# Mutation walkthrough: a 70-residue minibinder against a branched-chain amino acid transporter ATP-binding protein

The target is the branched-chain amino acid transport system ATP-binding protein from Actinomycetota; the sequence used may be one domain of it.

Target sequence: MPMLEVENLSVVYGGIRAVRNLSFHVNEGEVVTILGANGAGKSSTMNAVMGLAPSDPSSSIRFNGTAVEKLPTEKISKLGMTLTPEGRRVFPQLTVEENLRMGAISLGRRGSAAELKESAFTRFPILAQRRTQFAGTLSGGEQQQLAIARSLMSAPRLLLLDEPSLGLAPQVVEFIFDLLKQLSEEGVTILLVEQNVDQALAIADRGYVLASGELQLEGKATDLRASSGIERAYLGLGAV

Starting binder: MMTKEEKKKRTKESIKKLNEAIRKREIKSIEKEGEFIIIKFKDGSQIIVLIYPDEEDDITIIKWVLLPAQ

Backbone model:
Amino acid sequence: MPMLEVENLSVVYGGIRAVRNLSFHVNEGEVVTILGANGAGKSSTMNAVMGLAPSDPSSSIRFNGTAVEKLPTEKISKLGMTLTPEGRRVFPQLTVEENLRMGAISLGRRGSAAELKESAFTRFPILAQRRTQFAGTLSGGEQQQLAIARSLMSAPRLLLLDEPSLGLAPQVVEFIFDLLKQLSEEGVTILLVEQNVDQALAIADRGYVLASGELQLEGKATDLRASSGIERAYLGLGAV
Amino acid sequence: MMTKEEKKKRTKESIKKLNEAIRKREIKSIEKEGEFIIIKFKDGSQIIVLIYPDEEDDITIIKWVLLPAQ
Repeated sequence: MPMLEVENLSVVYGGIRAVRNLSFHVNEGEVVTILGANGAGKSSTMNAVMGLAPSDPSSSIRFNGTAVEKLPTEKISKLGMTLTPEGRRVFPQLTVEENLRMGAISLGRRGSAAELKESAFTRFPILAQRRTQFAGTLSGGEQQQLAIARSLMSAPRLLLLDEPSLGLAPQVVEFIFDLLKQLSEEGVTILLVEQNVDQALAIADRGYVLASGELQLEGKATDLRASSGIERAYLGLGAV
Repeated sequence: MMTKEEKKKRTKESIKKLNEAIRKREIKSIEKEGEFIIIKFKDGSQIIVLIYPDEEDDITIIKWVLLPAQ
């Protein structure tokens, strides 16, 4: 049984149908990527899964067999699904350590906040060095690391990431993708939304390519890397 | 590095601004979640209050953030 199972997802967002009858799944321990150009429906899909955007009543979203399409985001998070949103969204008036502690709000009984914080400082040495610094004074790359570290403070069973590499220097992008691969090897299940096809497919097991709110291609990452259909989907020409 | 008096001043200012934020809204509920106090408002926004000791200066730090309605 898949960890996340989405069937016939349709989302009206900002007055348009951003996602149309999308079905996909994520198995435990997988890295799955959703690819597409801006406006393809990637963020709308992530928001709908997390209860941040309404889904059409025909839509079904199940997490570990539990229907979540009618749950508030707070309850979805307590089940172990955590979104690292686009734009980092750190609390600039709080320190690095305080931002990390905010991530444990939905932790419940899945772990120890103290142990997770020490693990975060080990995994992200720059955050340990800047632990008492206000998050607003961090570089964009450091803020992205903090956003991911904060999400890990909830001990997520499924980590959703919305374009975590956007606008970052190549060295930081490489670090982030290496980190995501390492997390997957440690048993974290990952759903990754990205425009950066090569980097995303390099760490993913499977992918889904969206265009204009509709699924164009899906398959193993290796098959997708060999396909010409991704370029066509990004240009709006449809899959071969 | 902030002194003890600077930390106390910031906490006092933080509480004053918290009162202003609360006065602008109608409270739906106040909940405790682990170490956090969560003030939920009828408009769907919420305030998360962080309360923790500063062992170095033997004082209690109080901070908060506003999560606007989505």

The structures and the effects of mutations described here were all computed, not measured, and real binding may differ.

## 1. L50A

The first mutant carried L50A in strand 3 of the binder, and it ranked far worse than the running best, which at this point was the starting design. Leu50 had packed on the target's Glu98 and Met102, both in helices. For the alanine mutant no trustworthy placement on the target was predicted, so its new contacts can't be read. A likely reason is size: alanine is much smaller than leucine and would leave less surface to cover Met102. The starting design remained the running best.

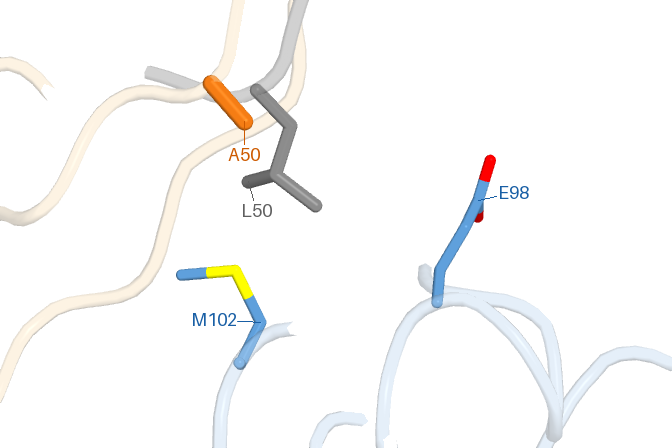
Close-up of L50A, with the old leucine side chain in gray, the new alanine in orange and the target's Glu98 and Met102 in blue. Only one of the repeated predictions is pictured each time, with dashes for its possible hydrogen bonds; the description keeps to bonds found in a majority of the models.

## 2. L50S

L50S put a small polar residue at the same strand 3 position, and predicted binding was again greatly reduced. The contacts at stake were the same: Leu50 against the target's Glu98 and Met102. The serine mutant had no dependable predicted pose either. Serine is both smaller and more polar than leucine, so it probably made a poor partner for Met102. Since alanine, which is nonpolar, had also failed badly in the prediction, lost bulk alone may be enough to do the damage. The running best was unchanged.

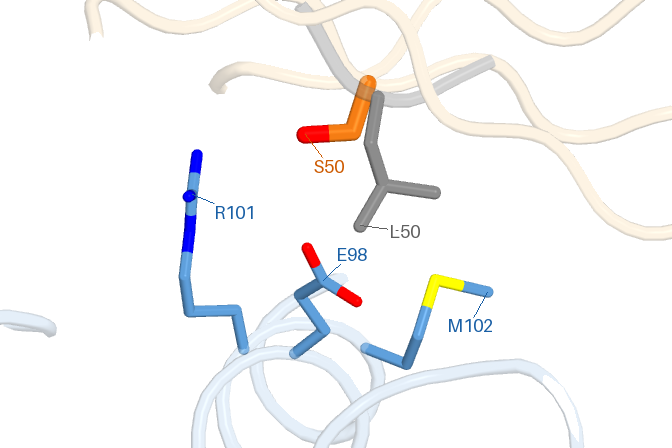
Close-up of L50S laid onto the earlier design's pose, with the target's Glu98, Arg101 and Met102 drawn.

## 3. E33D

E33D, in strand 1, kept the negative charge but shortened the side chain, and the mutant came out behind in the prediction. Glu33 had formed a salt bridge with the target's Lys78. With aspartate, the model did not settle on a pose that could be relied on, so the fate of that salt bridge is unknown. Because the charge was the same, the shorter reach of aspartate is the plainest suspect. The starting design was kept.

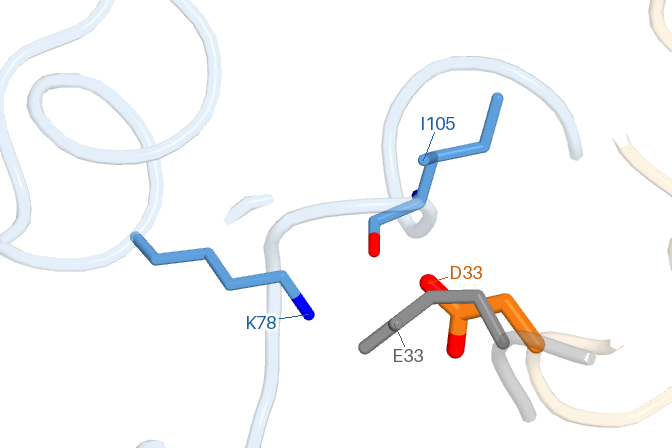
Close-up of E33D, with the target's Lys78 and Ile105 drawn.

## 4. E35L

Here the mutation was E35L, in a loop next to strand 2, and the mutant underperformed by a wide margin in silico. Glu35 had made a salt bridge with the target's Arg101, which lies in a helix. Leucine carries no charge and can't form that interaction, which probably left Arg101 without its acidic partner. The interface of the mutant was not predicted with any confidence, so nothing firmer can be said. The running best was still the starting design.

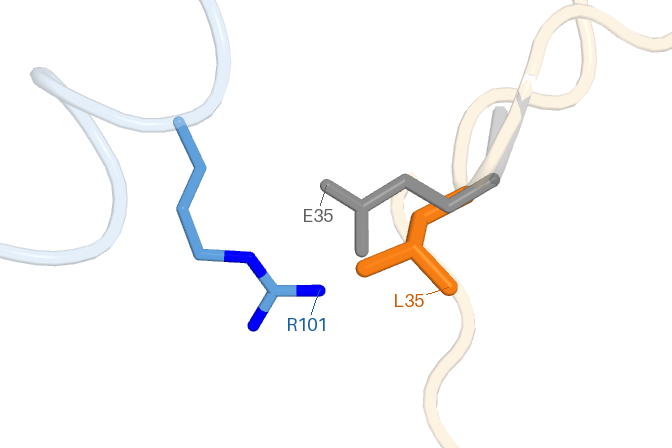
Close-up of E35L laid onto the earlier design's pose, with the target's Arg101 drawn.

## 5. K63R

K63R, in strand 4, exchanged one positively charged residue for another, and this mutant came out ahead in the prediction. Lys63 had packed on the target's Leu94 and Glu98 and formed a salt bridge with Glu98. Arg63 kept all of that. Elsewhere, the binder's Arg10 gained a salt bridge with Glu98, Phe36 reached Ala104 and Ile38 reached Ile105, while Leu50 lost its packing on Glu98. Arginine's larger charged group may suit the acidic Glu98 better, though the other shifts could have contributed. The K63R design became the running best.

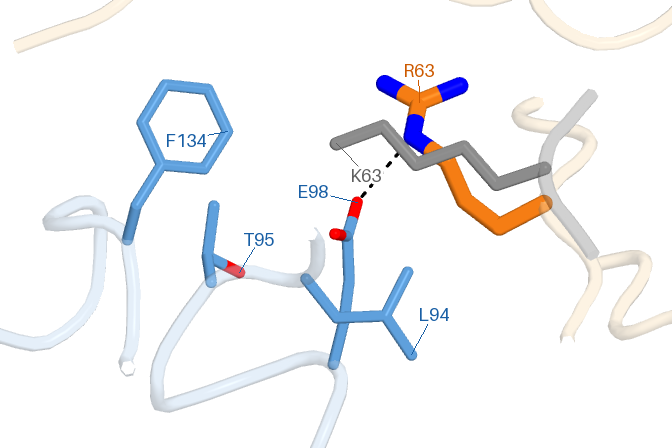
Close-up of K63R, with the target's Leu94, Thr95, Glu98 and Phe134 drawn.

## 6. M2L

M2L changed a loop residue near the binder's N-terminus, and the mutant ranked worse than the running best. Met2 had made only slight contact with the target's Thr95 and Thr132, and Leu2 held no lasting contact with the target at all. Leucine is as greasy as methionine but shorter, so it may simply have reached less far. With so little contact to lose, that explanation is tentative. The K63R design stayed in place.

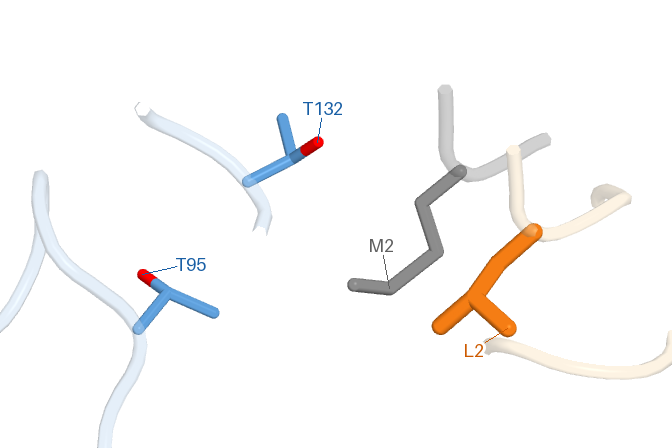
Close-up of M2L, with the target's Thr95 and Thr132 drawn.

## 7. R63N

R63N returned to the strand 4 position and replaced the new arginine with asparagine; predicted affinity decreased sharply. Arg63 had packed on the target's Leu94 and Glu98 and held a salt bridge with Glu98. Asparagine is short and uncharged, so that salt bridge was no longer possible, which fits the large drop. The mutant's pose was too uncertain to show what replaced it. The running best kept Arg63.

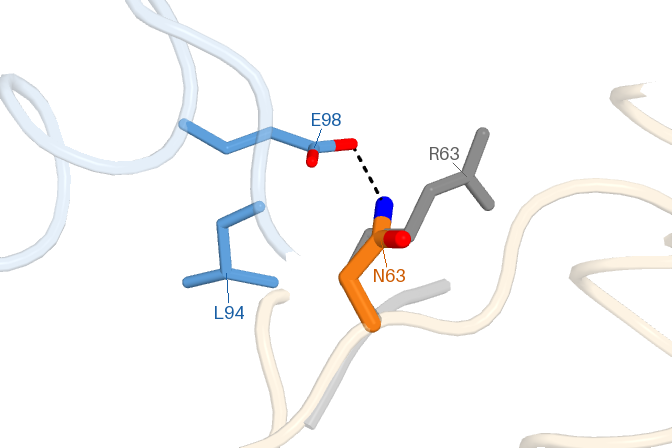
Close-up of R63N, with the target's Leu94 and Glu98 drawn.

## 8. Y52N

In this mutant, Y52N removed an aromatic residue from strand 3, and it ranked far worse. Tyr52 had hydrogen-bonded to the target's Glu98 and packed on both Glu98 and Arg101. Asparagine can still hydrogen-bond, but it is much smaller and has no ring, so the packing surface was probably what it could not replace. No believable pose came out of the prediction for this mutant. The running best did not change.

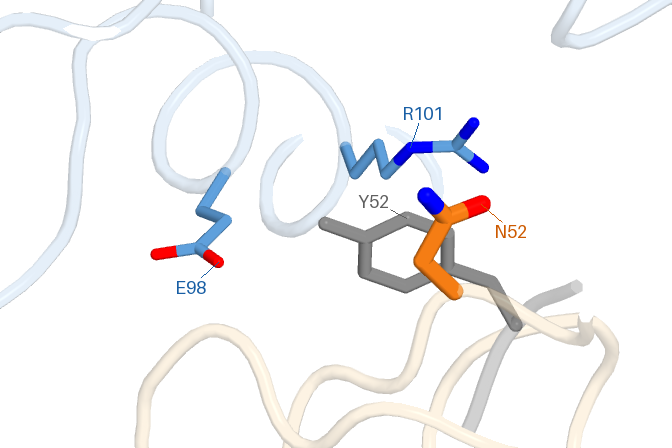
Close-up of Y52N laid onto the earlier design's pose, with the target's Glu98 and Arg101 drawn.

## 9. E33L

E33L took the charge away from the strand 1 position altogether, and predicted binding was about unchanged. Glu33's salt bridge with the target's Lys78 disappeared, and Leu33 only brushed Lys78 and Ile105. Leu50 regained its packing on Glu98. The salt bridge to Lys78 therefore seems dispensable in the prediction, perhaps because leucine's greasy contact near Ile105 made up for it. With no gain to justify a switch, the running best kept Glu33.

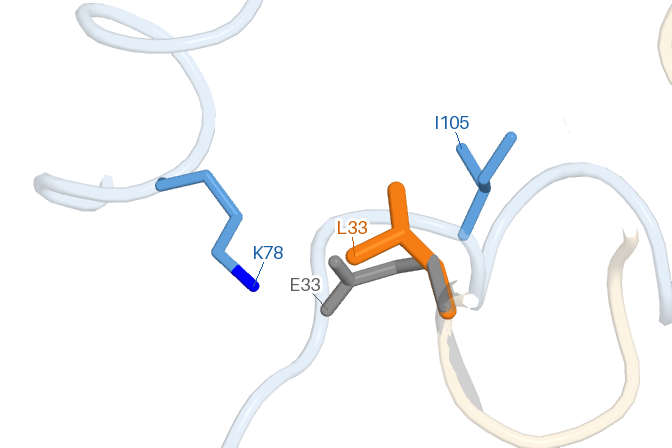
Close-up of E33L, with the target's Lys78 and Ile105 drawn.

## 10. F36D

F36D placed an acidic residue in the middle of strand 2, and the mutant ranked far worse. Phe36 had packed on the target's Met102, Ala104 and Ile105. Asp36 lost all three and formed a salt bridge with Arg101 instead. Leu50 regained Glu98, but the salt bridge from Arg10 to Glu98 and the packing of Ile38 on Ile105 were both lost. A charged side chain is a poor match for a greasy patch, and one new salt bridge evidently did not compensate in the model. Phe36 stayed in the running best.

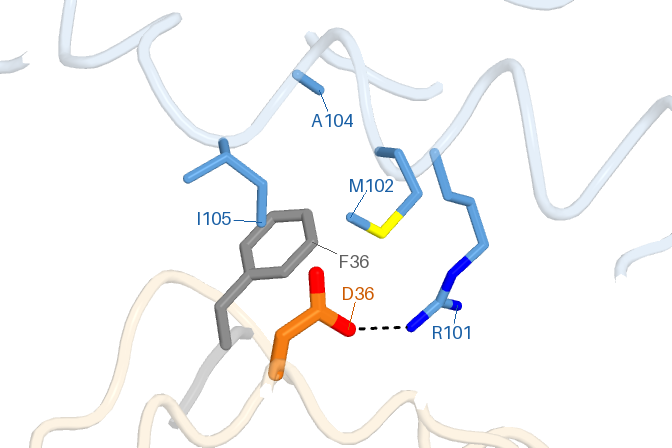
Close-up of F36D, with the target's Arg101, Met102, Ala104 and Ile105 drawn.

## 11. V65A

V65A trimmed a strand 4 side chain, and the mutant fell far behind in the prediction. Val65 had packed on the target's Phe91, Leu94 and Met102; Ala65 kept only Phe91. Phe36 also lost its contact with Ala104, although Leu50 packed on Glu98 again. The smaller alanine probably couldn't fill the space among those three hydrophobic target residues. The running best kept Val65.

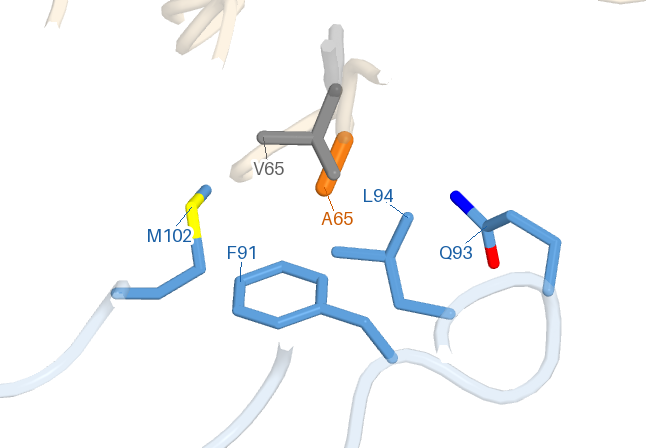
Close-up of V65A, with the target's Phe91, Gln93, Leu94 and Met102 drawn.

## 12. F36L

F36L swapped the aromatic residue in strand 2 for a smaller hydrophobic one, and this mutant outperformed the running best in silico. Phe36 had packed on the target's Met102, Ala104 and Ile105. Leu36 kept Met102 and Ile105 but gave up Ala104. Around it, Glu35 now packed on Arg101 and Leu50 on Glu98. Leucine stays hydrophobic with less bulk, which may have let its neighbors sit closer to the target. F36L was carried forward alongside K63R.

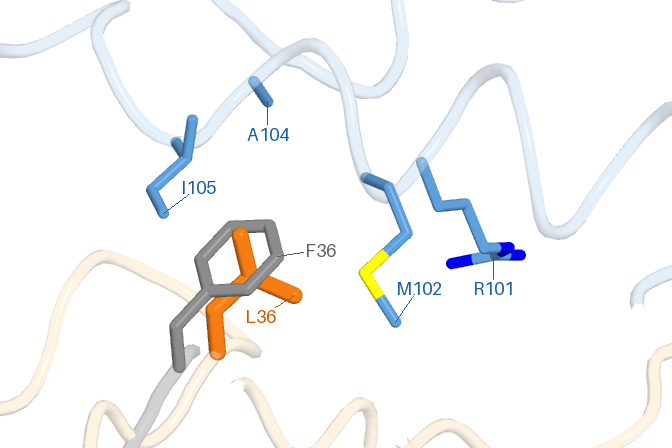
Close-up of F36L, with the target's Arg101, Met102, Ala104 and Ile105 drawn.

## 13. E55W

E55W put a large aromatic residue into a loop after strand 3, and the mutant ranked worse. Glu55 had formed salt bridges with the target's Lys117 and Arg131, though it also sat near Glu97, which has the same charge. Trp55 kept no stable contact with the target. Tryptophan is uncharged and could not replace the two salt bridges, which probably outweighed any relief from moving a negative charge away from Glu97. The running best kept Glu55.

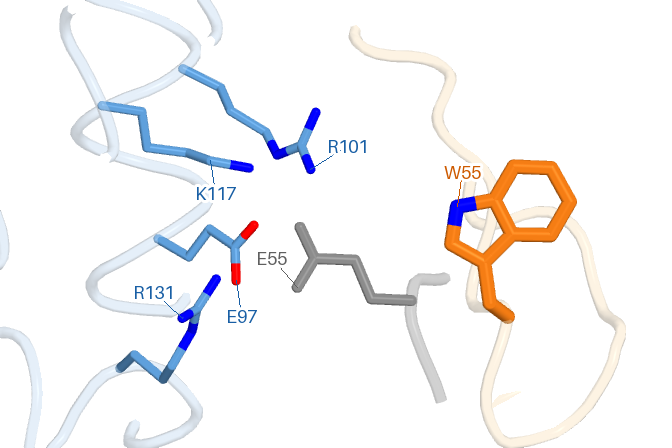
Close-up of E55W, with the target's Glu97, Arg101, Lys117 and Arg131 drawn.

## 14. I48L

I48L exchanged two hydrophobic residues of equal size in strand 3, and the mutant was level with the running best in the prediction. Ile48 had packed on the target's Met102 and Ile105, and Leu48 packed on the same pair. The only other recorded change was that Glu35 lost its packing on Arg101. The two side chains differ just in where they branch, and this spot appears to tolerate either. The running best kept Ile48.

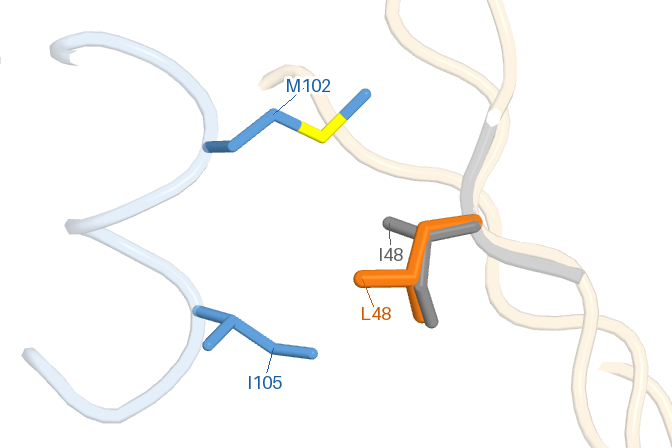
Close-up of I48L, with the target's Met102 and Ile105 drawn.

## 15. E33F

E33F was a third substitution at the strand 1 position, this time with a bulky aromatic ring, and predicted affinity decreased strongly. Glu33's salt bridge with the target's Lys78 was lost, and Phe33 had only marginal contact with Lys78. Losing the salt bridge can't be the whole story, since leucine lost it too without a predicted penalty. Phenylalanine's greater bulk is the more likely problem. Glu33 was retained.

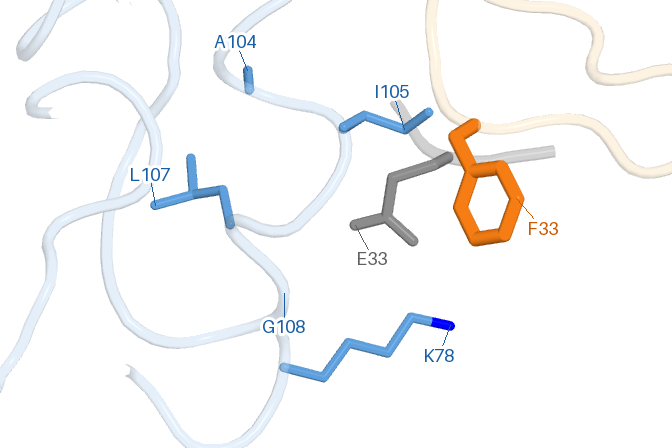
Close-up of E33F, with the target's Lys78, Ala104, Ile105, Leu107 and Gly108 drawn.

## 16. P53H

P53H changed a residue at the end of strand 3, and the mutant ranked better than the running best. Pro53 had made no lasting contact with the target, and His53 only grazed Arg101. Meanwhile Glu35 lost its packing on Arg101, and Glu55 lost its salt bridge with Lys117 along with its closeness to Glu97. These contacts don't explain the improvement, so its cause remains open. P53H joined K63R and F36L in the running best.

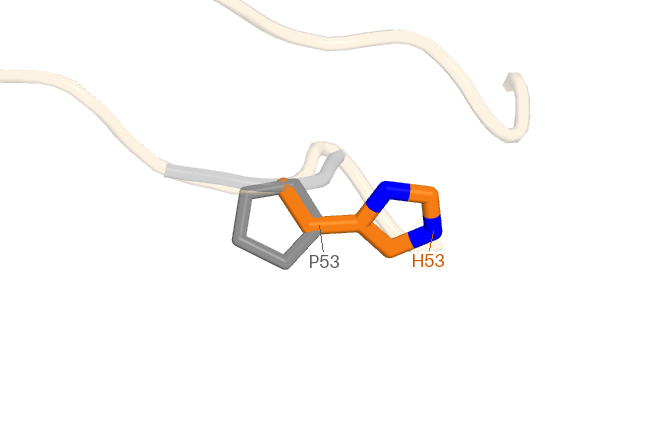
Close-up of P53H, where no target residue is close enough to be drawn.

## 17. Y52H

Y52H replaced the strand 3 tyrosine with a smaller aromatic residue, and the mutant came out far behind in the prediction. His52 kept every contact listed for Tyr52: the hydrogen bond to the target's Glu98 and the packing on Glu98 and Arg101. What went missing was elsewhere, a hydrogen bond from Arg10's side chain to the backbone of the target's Gln93. That seems a modest loss for so large a drop, and the contacts do not fully account for it. Tyr52 stayed.

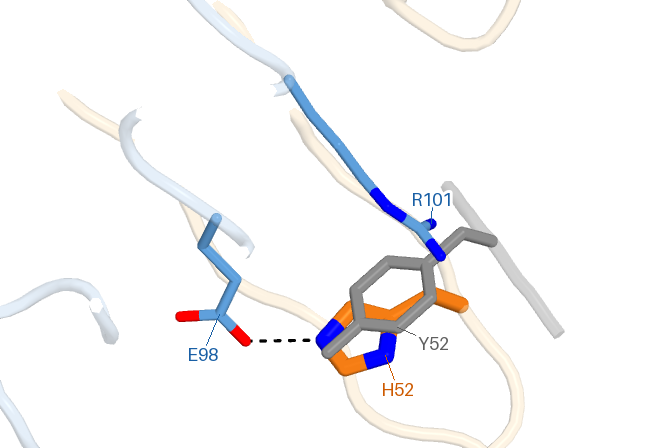
Close-up of Y52H, with the target's Glu98 and Arg101 drawn.

## The overall best design

The best design carried K63R, F36L and P53H, and it ranked far better than the starting design in silico.

Final binder: MMTKEEKKKRTKESIKKLNEAIRKREIKSIEKEGELIIIKFKDGSQIIVLIYHDEEDDITIIRWVLLPAQ

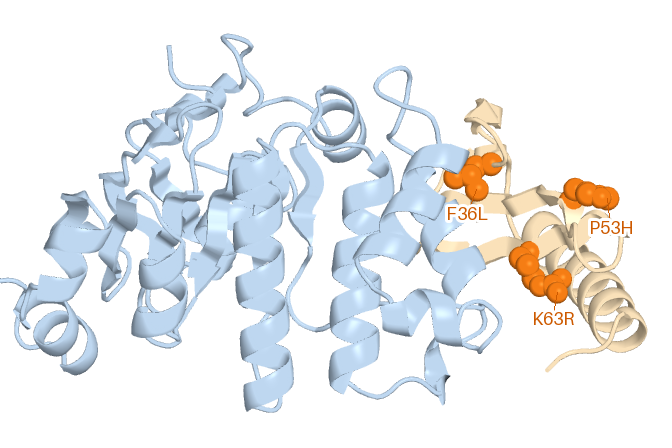
The whole final complex, with the target in pale blue, the binder in pale orange and the side chains that differ from the start shown as orange spheres.

## What this target wants from a binder

The predictions favored a hydrophobic core facing the target's Met102 and Ile105, with charged and polar partners around it. Position 50 needed a large greasy side chain: leucine worked, while alanine and serine were both far worse. Position 36 also had to be hydrophobic, with leucine ahead of phenylalanine and aspartate far behind. Position 48 accepted isoleucine or leucine equally. Position 65 needed more than alanine, and valine reached Phe91, Leu94 and Met102.

Around Glu98, the predictions favored a long, positively charged side chain at position 63, with arginine ahead of lysine and asparagine a poor choice. Position 52 favored tyrosine. Asparagine and histidine both cost a great deal there, even though histidine kept the direct contacts, so matching a contact list was no guarantee.

An acidic residue at position 35 suited Arg101, and leucine there did badly. Glutamate at 55 was favored over tryptophan. Position 33 was subtler: glutamate and leucine were about equal, while aspartate was worse and phenylalanine far worse, which points to a side chain of middling size more than to charge. Methionine was modestly favored over leucine at position 2. Histidine helped at position 53, for reasons the contacts don't show.

For a new binder to this site, the predictions favor keeping the greasy center well filled, pairing Glu98 with a positive charge and Arg101 with a negative one. They argue against shrinking the central side chains, placing a charge among them, or crowding position 33 with a large ring.